The target is HpaR, the homoprotocatechuate degradation operon regulator from Burkholderiales: MIQHDITPALETSRSFARSLPMALLKAREAVMVRFRPSLRAHGLTEQQWRVLRIMWVADKRLRPMELSQLTFISMPSLSRLLKTLEGRLLIKRGRHVADLRGSEFALTPAGQEMVAQIVPHFETIYTEIEEQLGSAESEQLFRILEHVVQSLGLPGEDELGQD

The starting design is a 66-residue minibinder: DDEFTPEEELEIRLASFGKMTREFAKRIAEAAKKNPERARRYYSRFIKLAELFLRQAERLLEEILQ

Predicted complex (target, then binder):
């Protein structure tokens, strides 16, 4: 039986089927699955948490466009998320004194408290992920991902709603 | 209308940081009993967050004193 000639072709086929977008998606899902139970326990979706955490890190009032760019959530989806978070009293709407044409958002005291309760737990999960990957491998992964962003650039506002 | 003053905001942030610090301390202490390397990693992550918080608090304090 002379079947070993087929094996190189199959390996070439597997290499050709490799997809960077799919590889990144799979890696993201493997990470995010570890956070979802805690997010459910606090009544938060992944996107809601992303907004709250970014607002906490930014430490200032943010316009919806700024939030969209920082969170990578499209403006239509973000608008719905902000209404939900505002209704939960986790963020508040205000007006910029120098610019009355648009809304700005900031965390309320309740939003600040929720982030403070969640962050230590999530940092524990991050630490466990690093243990599973290995510290050196985790550091290399961050460097490679940063290089990808620097080389390819971040999306503009028009590109966030595309799949 | 229902905006907090910068003084009230600083008080709230300091109280929240105190709660966050206590939660990290529990996790560090628990890890230290069984896994010293995990405890060091928790501490390192806490220090980075504390540095961020202190910069945020300083910015707010400067606004108050302005």
């Amino acid at each position: 039986m002379i079947q070993h000639d087929i094996t190189p072709a199959l390996e070439t086929s597997r290499s050709f089927a490799r997809s960077l977008p799919m590889a990144l998606l799979k890696a993201r899902e493997a990470v995010m699955v570890r956070f979802r139970p805690s997010l459910r326990a606090h009544g938060l979706t992944e996107q809601q948490w992303r907004v709250l955490r970014i607002m906490w890190v930014a430490d200032k009032r943010l316009r919806p466009m700024e939030l969209s760019q920082l969170t990578f959530i499209s403006m239509p989806s973000l608008s719905r998320l902000l209404k939900t978070l505002e209704g939960r009293l986790l963020i508040k709407r205000g007006r910029h004194v120098a610019d009355l044409r648009g809304s700005e958002f900031a965390l309320t005291p309740a939003g600040q408290e929720m982030v403070a309760q969640i962050v230590p737990h999530f940092e524990t999960i991050y630490t466990e992920i690093e243990e599973q990957l290995g510290s050196a491998e985790s550091e290399q992964l961050f460097r490679i991902l940063e290089h990808v962003v620097q080389s390819l650039g971040l999306p503009g506002e028009d590109e966030l709603g595309q799949d | 209308d229902d905006e907090f003053t910068p003084e009230e905001e600083l008080e709230i942030r300091l109280a929240s940081f105190g709660k966050m610090t206590r939660e990290f301390a529990k996790r560090i202490a628990e890890a230290a009993k069984k896994n010293p390397e995990r405890a060091r990693r928790y501490y390192s992550r806490f220090i980075k967050l504390a540095e961020l918080f202190l910069r945020q608090a300083e910015r707010l304090l400067e606004e108050i004193l302005q």

The binder's two helices lie against a helical stretch of the target running from P109 to E131, with nonpolar A116, V119 and P120 in the middle and several glutamates toward the end. Nearby, target W56, V57, D59 and R61 extend the site.

All structures here are computed, and each change in binding reflects how a prediction model rates the interface, with nothing measured. Each design alters the template, meaning the best binder so far.

## Design 1: R13E and R27E

Glutamate replaces binder R13, which forms a salt bridge with target D59, and binder R27, which lies against target P120 and H121. The result is expected to be a much weaker binder, and the model cannot place it reliably. Charge repulsion from an acidic site is a plausible cause, though neither substitution is tested alone.

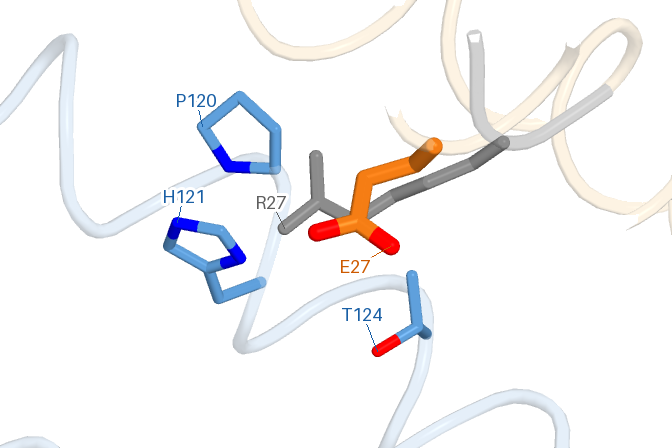
R27E beside target P120, H121 and T124, with the old side chain gray, the new one orange and target residues blue. Only one of the repeated predictions is pictured each time, with dashes for its possible hydrogen bonds; the text goes by what most predictions agree on, which may be fewer bonds.

## Design 2: F4Y and A15K

Binder F4 sits in a loop against target P109, while A15, in the binder's first helix, has no steady partner. Predicted binding stays about the same, so neither substitution is kept. The tyrosine meets the same proline, and the lysine finds no lasting contact.

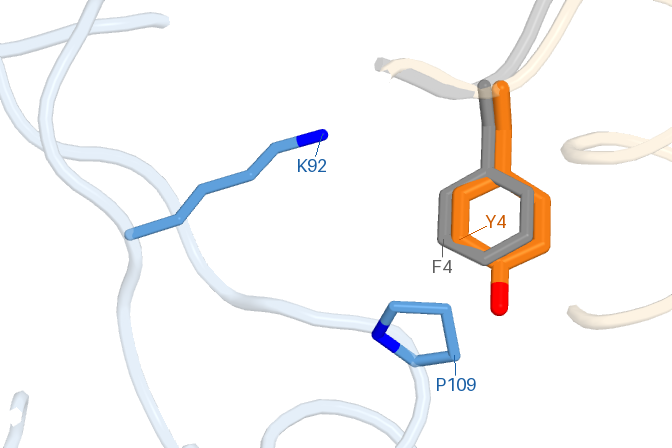
F4Y near target K92 and P109.

## Design 3: E3D, M20F and F53Y

Binder E3 pairs with target R61, and binder M20 touches target V119 and P120. F53, in the binder's second helix, makes no consistent contact. This combination is expected to be a stronger binder and becomes the template.

Binder F20 now also covers target A116, and binder Y53 rests on and hydrogen-bonds to target W56. The shorter D3 gives up its salt bridge. The aromatic contacts may outweigh that loss, but the credit cannot be divided.

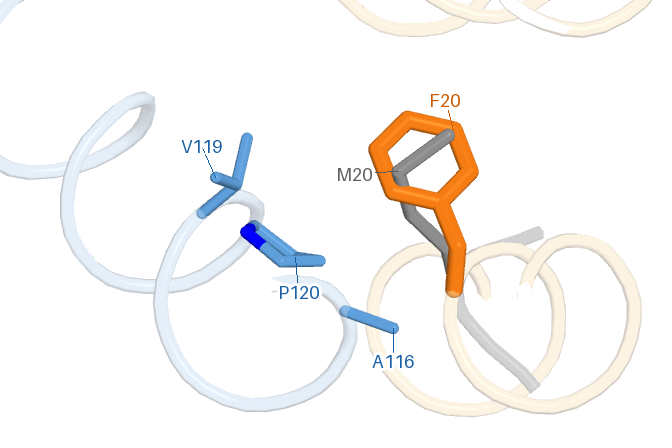
M20F with target A116, V119 and P120.

## Design 4: F24A, R41M and L52F

Binder F24 leans on target P120 and E123, binder R41 touches target T127 and pairs with E131, and binder L52 meets target W56. A weaker binder is predicted, and the template stands.

The alanine only grazes the proline. The methionine lies along target T127, E130 and E131 without a salt bridge, while the new phenylalanine reaches target W56 and V57. Losing a ring and a charge plausibly costs more than the added packing returns.

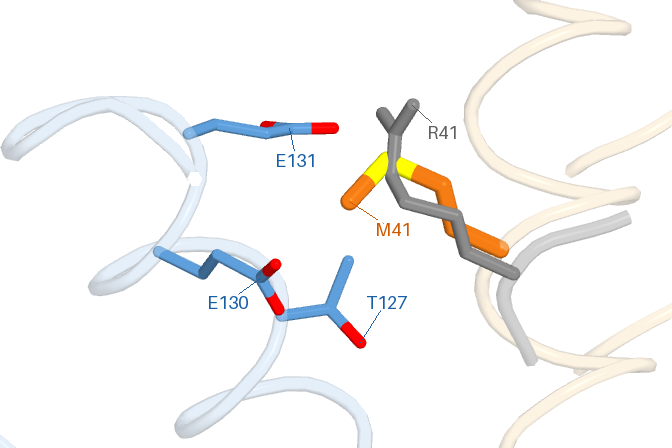
R41M alongside target T127, E130 and E131.

## Design 5: L49Y

L49, in the binder's second helix, contacts target W56 and E123. With tyrosine there, binding is expected to be about as strong, so leucine stays. The new side chain hydrogen-bonds to target R53 and E123 and reaches V119, but binder R13 loses its bridge to target D59. The gains and losses may cancel.

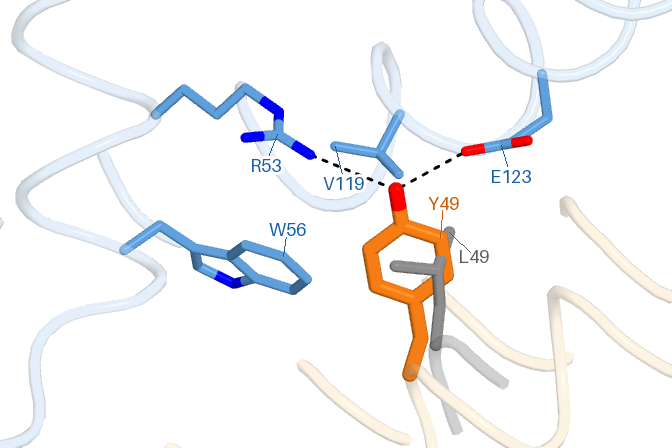
L49Y among target R53, W56, V119 and E123.

## Design 6: F20Y

This substitution adds a hydroxyl to binder F20, which covers target A116, V119 and P120. The prediction hardly moves, and the template keeps phenylalanine. Tyrosine touches the same residues, suggesting that the ring does the work.

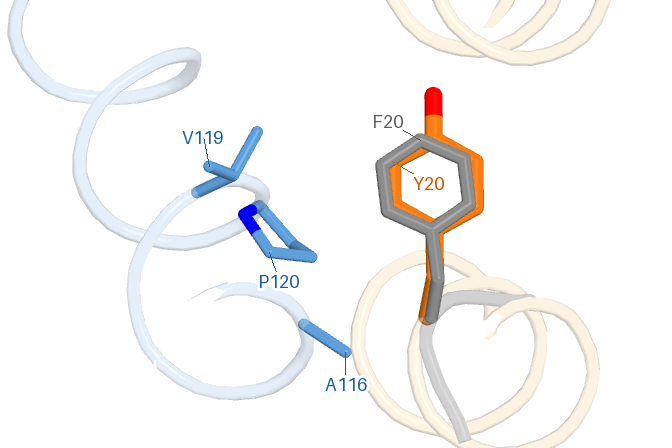
F20Y over target A116, V119 and P120.

## Design 7: Q56R

Binder Q56 hydrogen-bonds to the backbone of target W56 and lies against target D59. Arginine is expected to make a stronger binder, and it enters the template. It keeps those contacts, adds a hydrogen bond to the backbone of target V57 and forms a salt bridge with D59. A long, positive hydrogen-bond donor seems well suited to backbone carbonyls beside an acid.

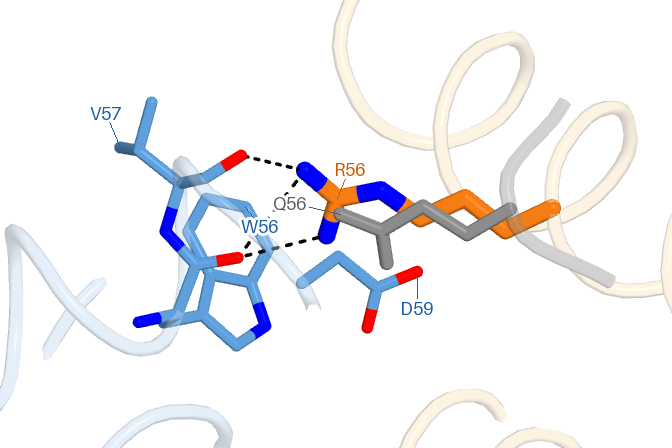
Q56R next to target W56, V57 and D59.

## Design 8: D2E, R13S and Y53D

The backbone of binder D2 hydrogen-bonds to target K92, binder R13 pairs with target D59, and binder Y53 rests on target W56. The model predicts a much weaker binder, and all three substitutions are dropped.

The serine has no steady partner, and the new acids only brush the old ones. Lost aromatic packing and a more negative binder facing an acidic site could both contribute.

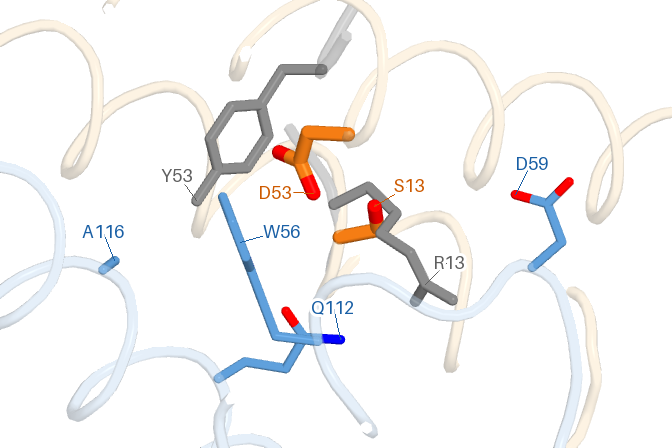
Y53D and R13S with target W56, D59, Q112 and A116.

## Design 9: L52Y

Binder L52 sits against target W56. The tyrosine version is expected to bind more weakly, so leucine remains. The ring still touches the tryptophan, and the contacts do not explain the decline. Together with design 4, this hints that an aromatic residue fits less well here.

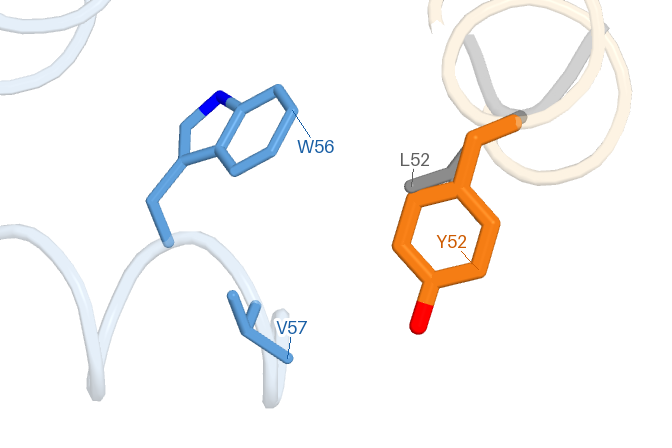
L52Y beside target W56 and V57.

## Design 10: A15K and R27F

Binder A15 has no regular partner, while binder R27 stretches across target P120, H121 and T124. A stronger binder is expected, and both substitutions carry forward.

The phenylalanine touches the same residues as the arginine, and the lysine again stays free. Since A15K made little difference in design 2, R27F is the likelier cause. Arginine forms no salt bridge here, and a ring may suit the proline and histidine better.

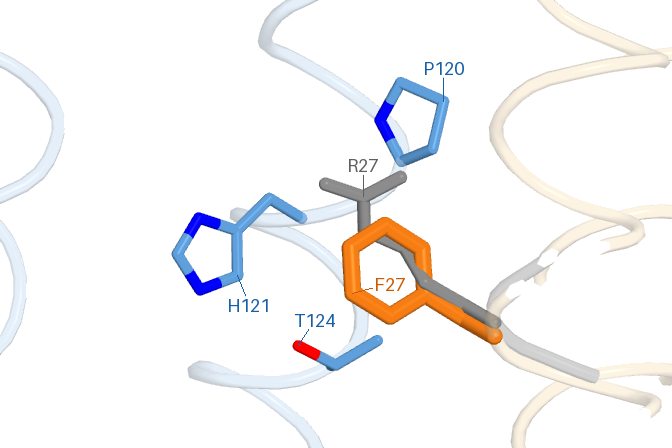
R27F against target P120, H121 and T124.

## Design 11: F4Y

Binder F4, still next to target P109, now changes on its own. Expected binding is essentially unchanged, and so is the template. As in design 2, the ring keeps its contact and the hydroxyl appears to add nothing.

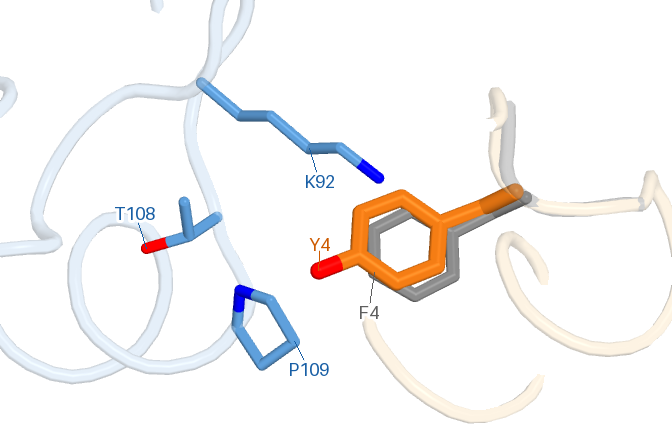
F4Y near target K92, T108 and P109.

## Design 12: R56S

Binder R56 bonds to the backbone of target W56 and V57 and pairs with D59. Serine is expected to give a weaker binder and is not kept. It hydrogen-bonds to target D59 but loses the backbone bonds and the ion pair, supporting the idea that reach and charge matter here.

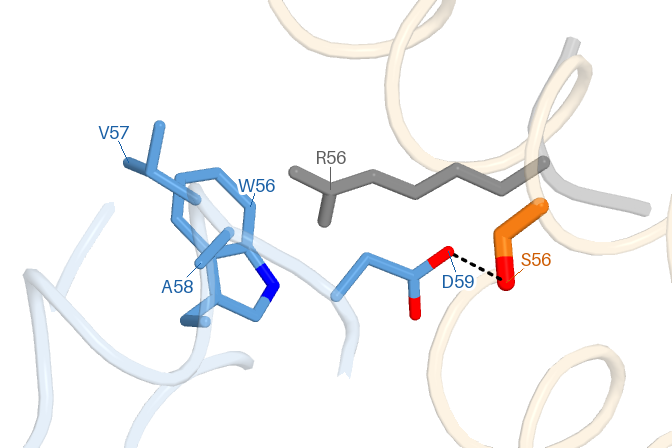
R56S with target W56, V57, A58 and D59.

## Design 13: F24I and Y42Q

Binder F24 contacts target P120 and E123, and binder Y42 lies on target T124 and T127. Predicted binding falls sharply, so the template retains both rings.

The isoleucine reaches only the proline, while the glutamine keeps the tyrosine's partners. Binder F20 also loses touch with target A116 and V119, suggesting that one or both rings help seat the middle of the interface.

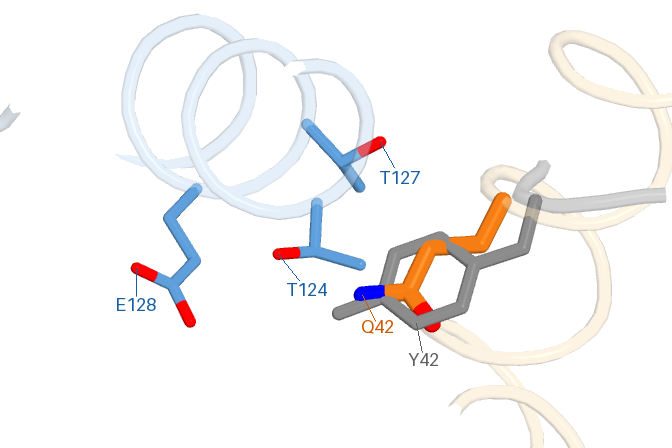
Y42Q near target T124, T127 and E128.

## Design 14: R38E and R41H

Binder R38 forms salt bridges with target E128 and E131. Binder R41 also pairs with target E131 and touches T127. This design is expected to be a much weaker binder and is set aside.

The new glutamate sits close to the like-charged target E131, and the histidine hydrogen-bonds to target T127 but forms no ion pair. Trading attraction for repulsion is the likely problem.

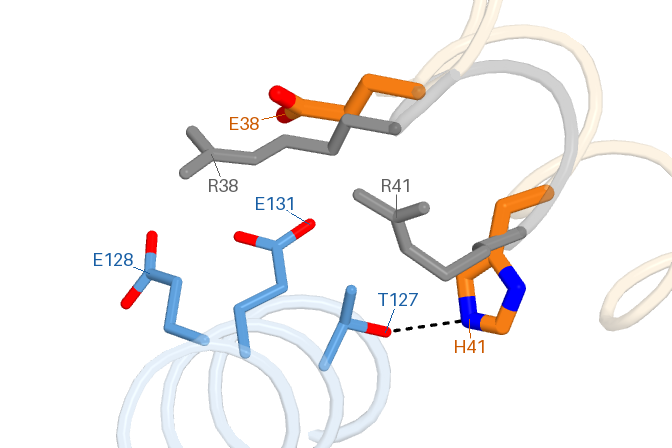
R41H and R38E facing target T127, E128 and E131.

## Design 15: I12L and Y53F

Binder I12 touches target P109 and Q112, and binder Y53 meets target W56. Expected binding is far weaker, and neither substitution is kept.

Both new side chains retain their partners, although binder S16 slips from target Q112 and binder F20 from target A116. The tyrosine's hydrogen bond from design 3 is already absent in this template, so the contacts leave the size of the drop unexplained.

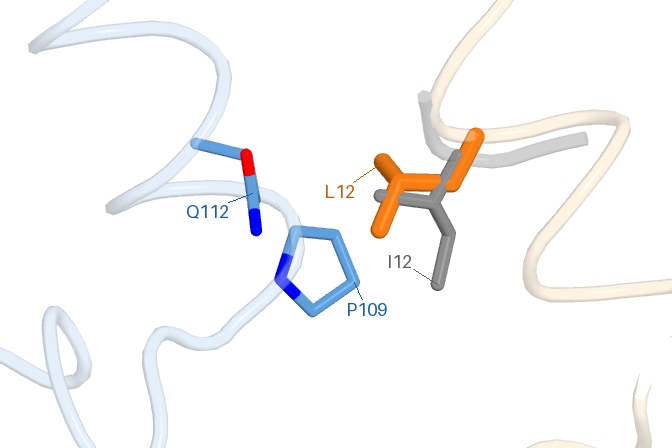
I12L beside target P109 and Q112.

## Design 16: S16A and K19T

Binder S16 touches target Q112, and binder K19 runs along target E113, A116 and Q117. The pair is expected to yield a stronger binder and joins the template.

The alanine keeps the serine's contact, while the threonine hydrogen-bonds to target E113 and stays against A116 and Q117. That bond may help, as may alanine's preference for helices, but their effects are not separated.

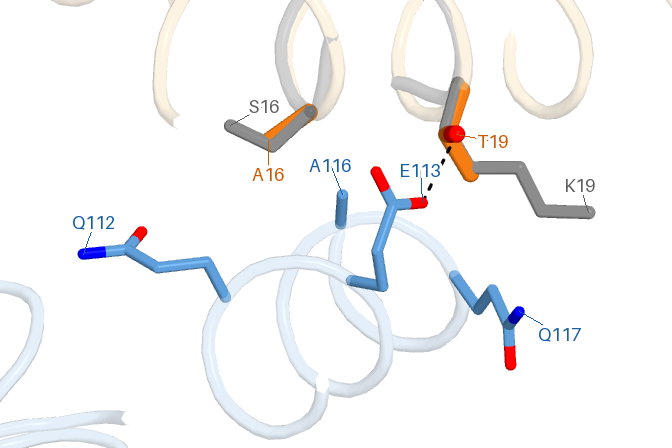
K19T and S16A with target Q112, E113, A116 and Q117.

## What this target wants

Design 16 is the best overall and is expected to be a much stronger binder than the start. It carries E3D, A15K, S16A, K19T, M20F, R27F, F53Y and Q56R: DDDFTPEEELEIRLKAFGTFTREFAKFIAEAAKKNPERARRYYSRFIKLAELYLRRAERLLEEILQ

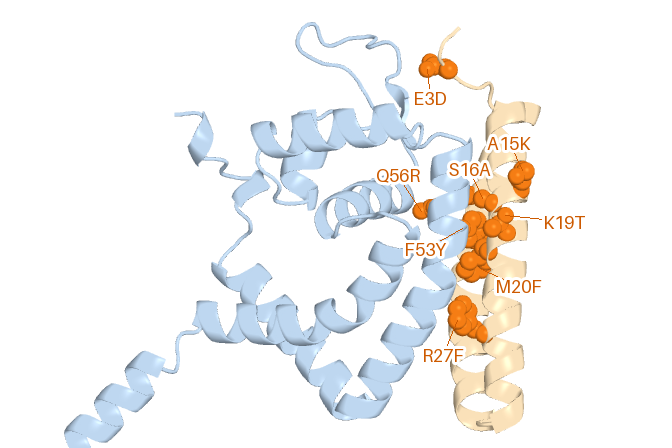
The final complex, with the target pale blue, the binder pale orange and side chains that differ from the start as orange spheres.

The predictions favor an aromatic center, with binder F20, F24 and F27 around target P120 and binder Y42 on target T124 and T127. Tyrosine serves about as well as phenylalanine at binder positions 4 and 20.

They also favor positive charge on both flanks. Binder R13 and R56 pair with target D59, while binder R38, R41 and R45 engage the target glutamates from E123 to E131. Binder R56 has the clearest support, since single substitutions test it directly.

Against target W56, the preferred binder residues are L52 and Y53. Along target P109 to Q117, they are I12 and the compact A16 and T19, with binder K15 pairing with target E113 in the final model. Most of this evidence comes from combined substitutions.

The predictions argue against acids at binder positions 13, 27, 38 and 53, smaller side chains at 24, 42 and 56, and a ring at 52. Even the mild-looking combination of I12L and Y53F is costly in the model, so chemical similarity alone does not make a substitution safe.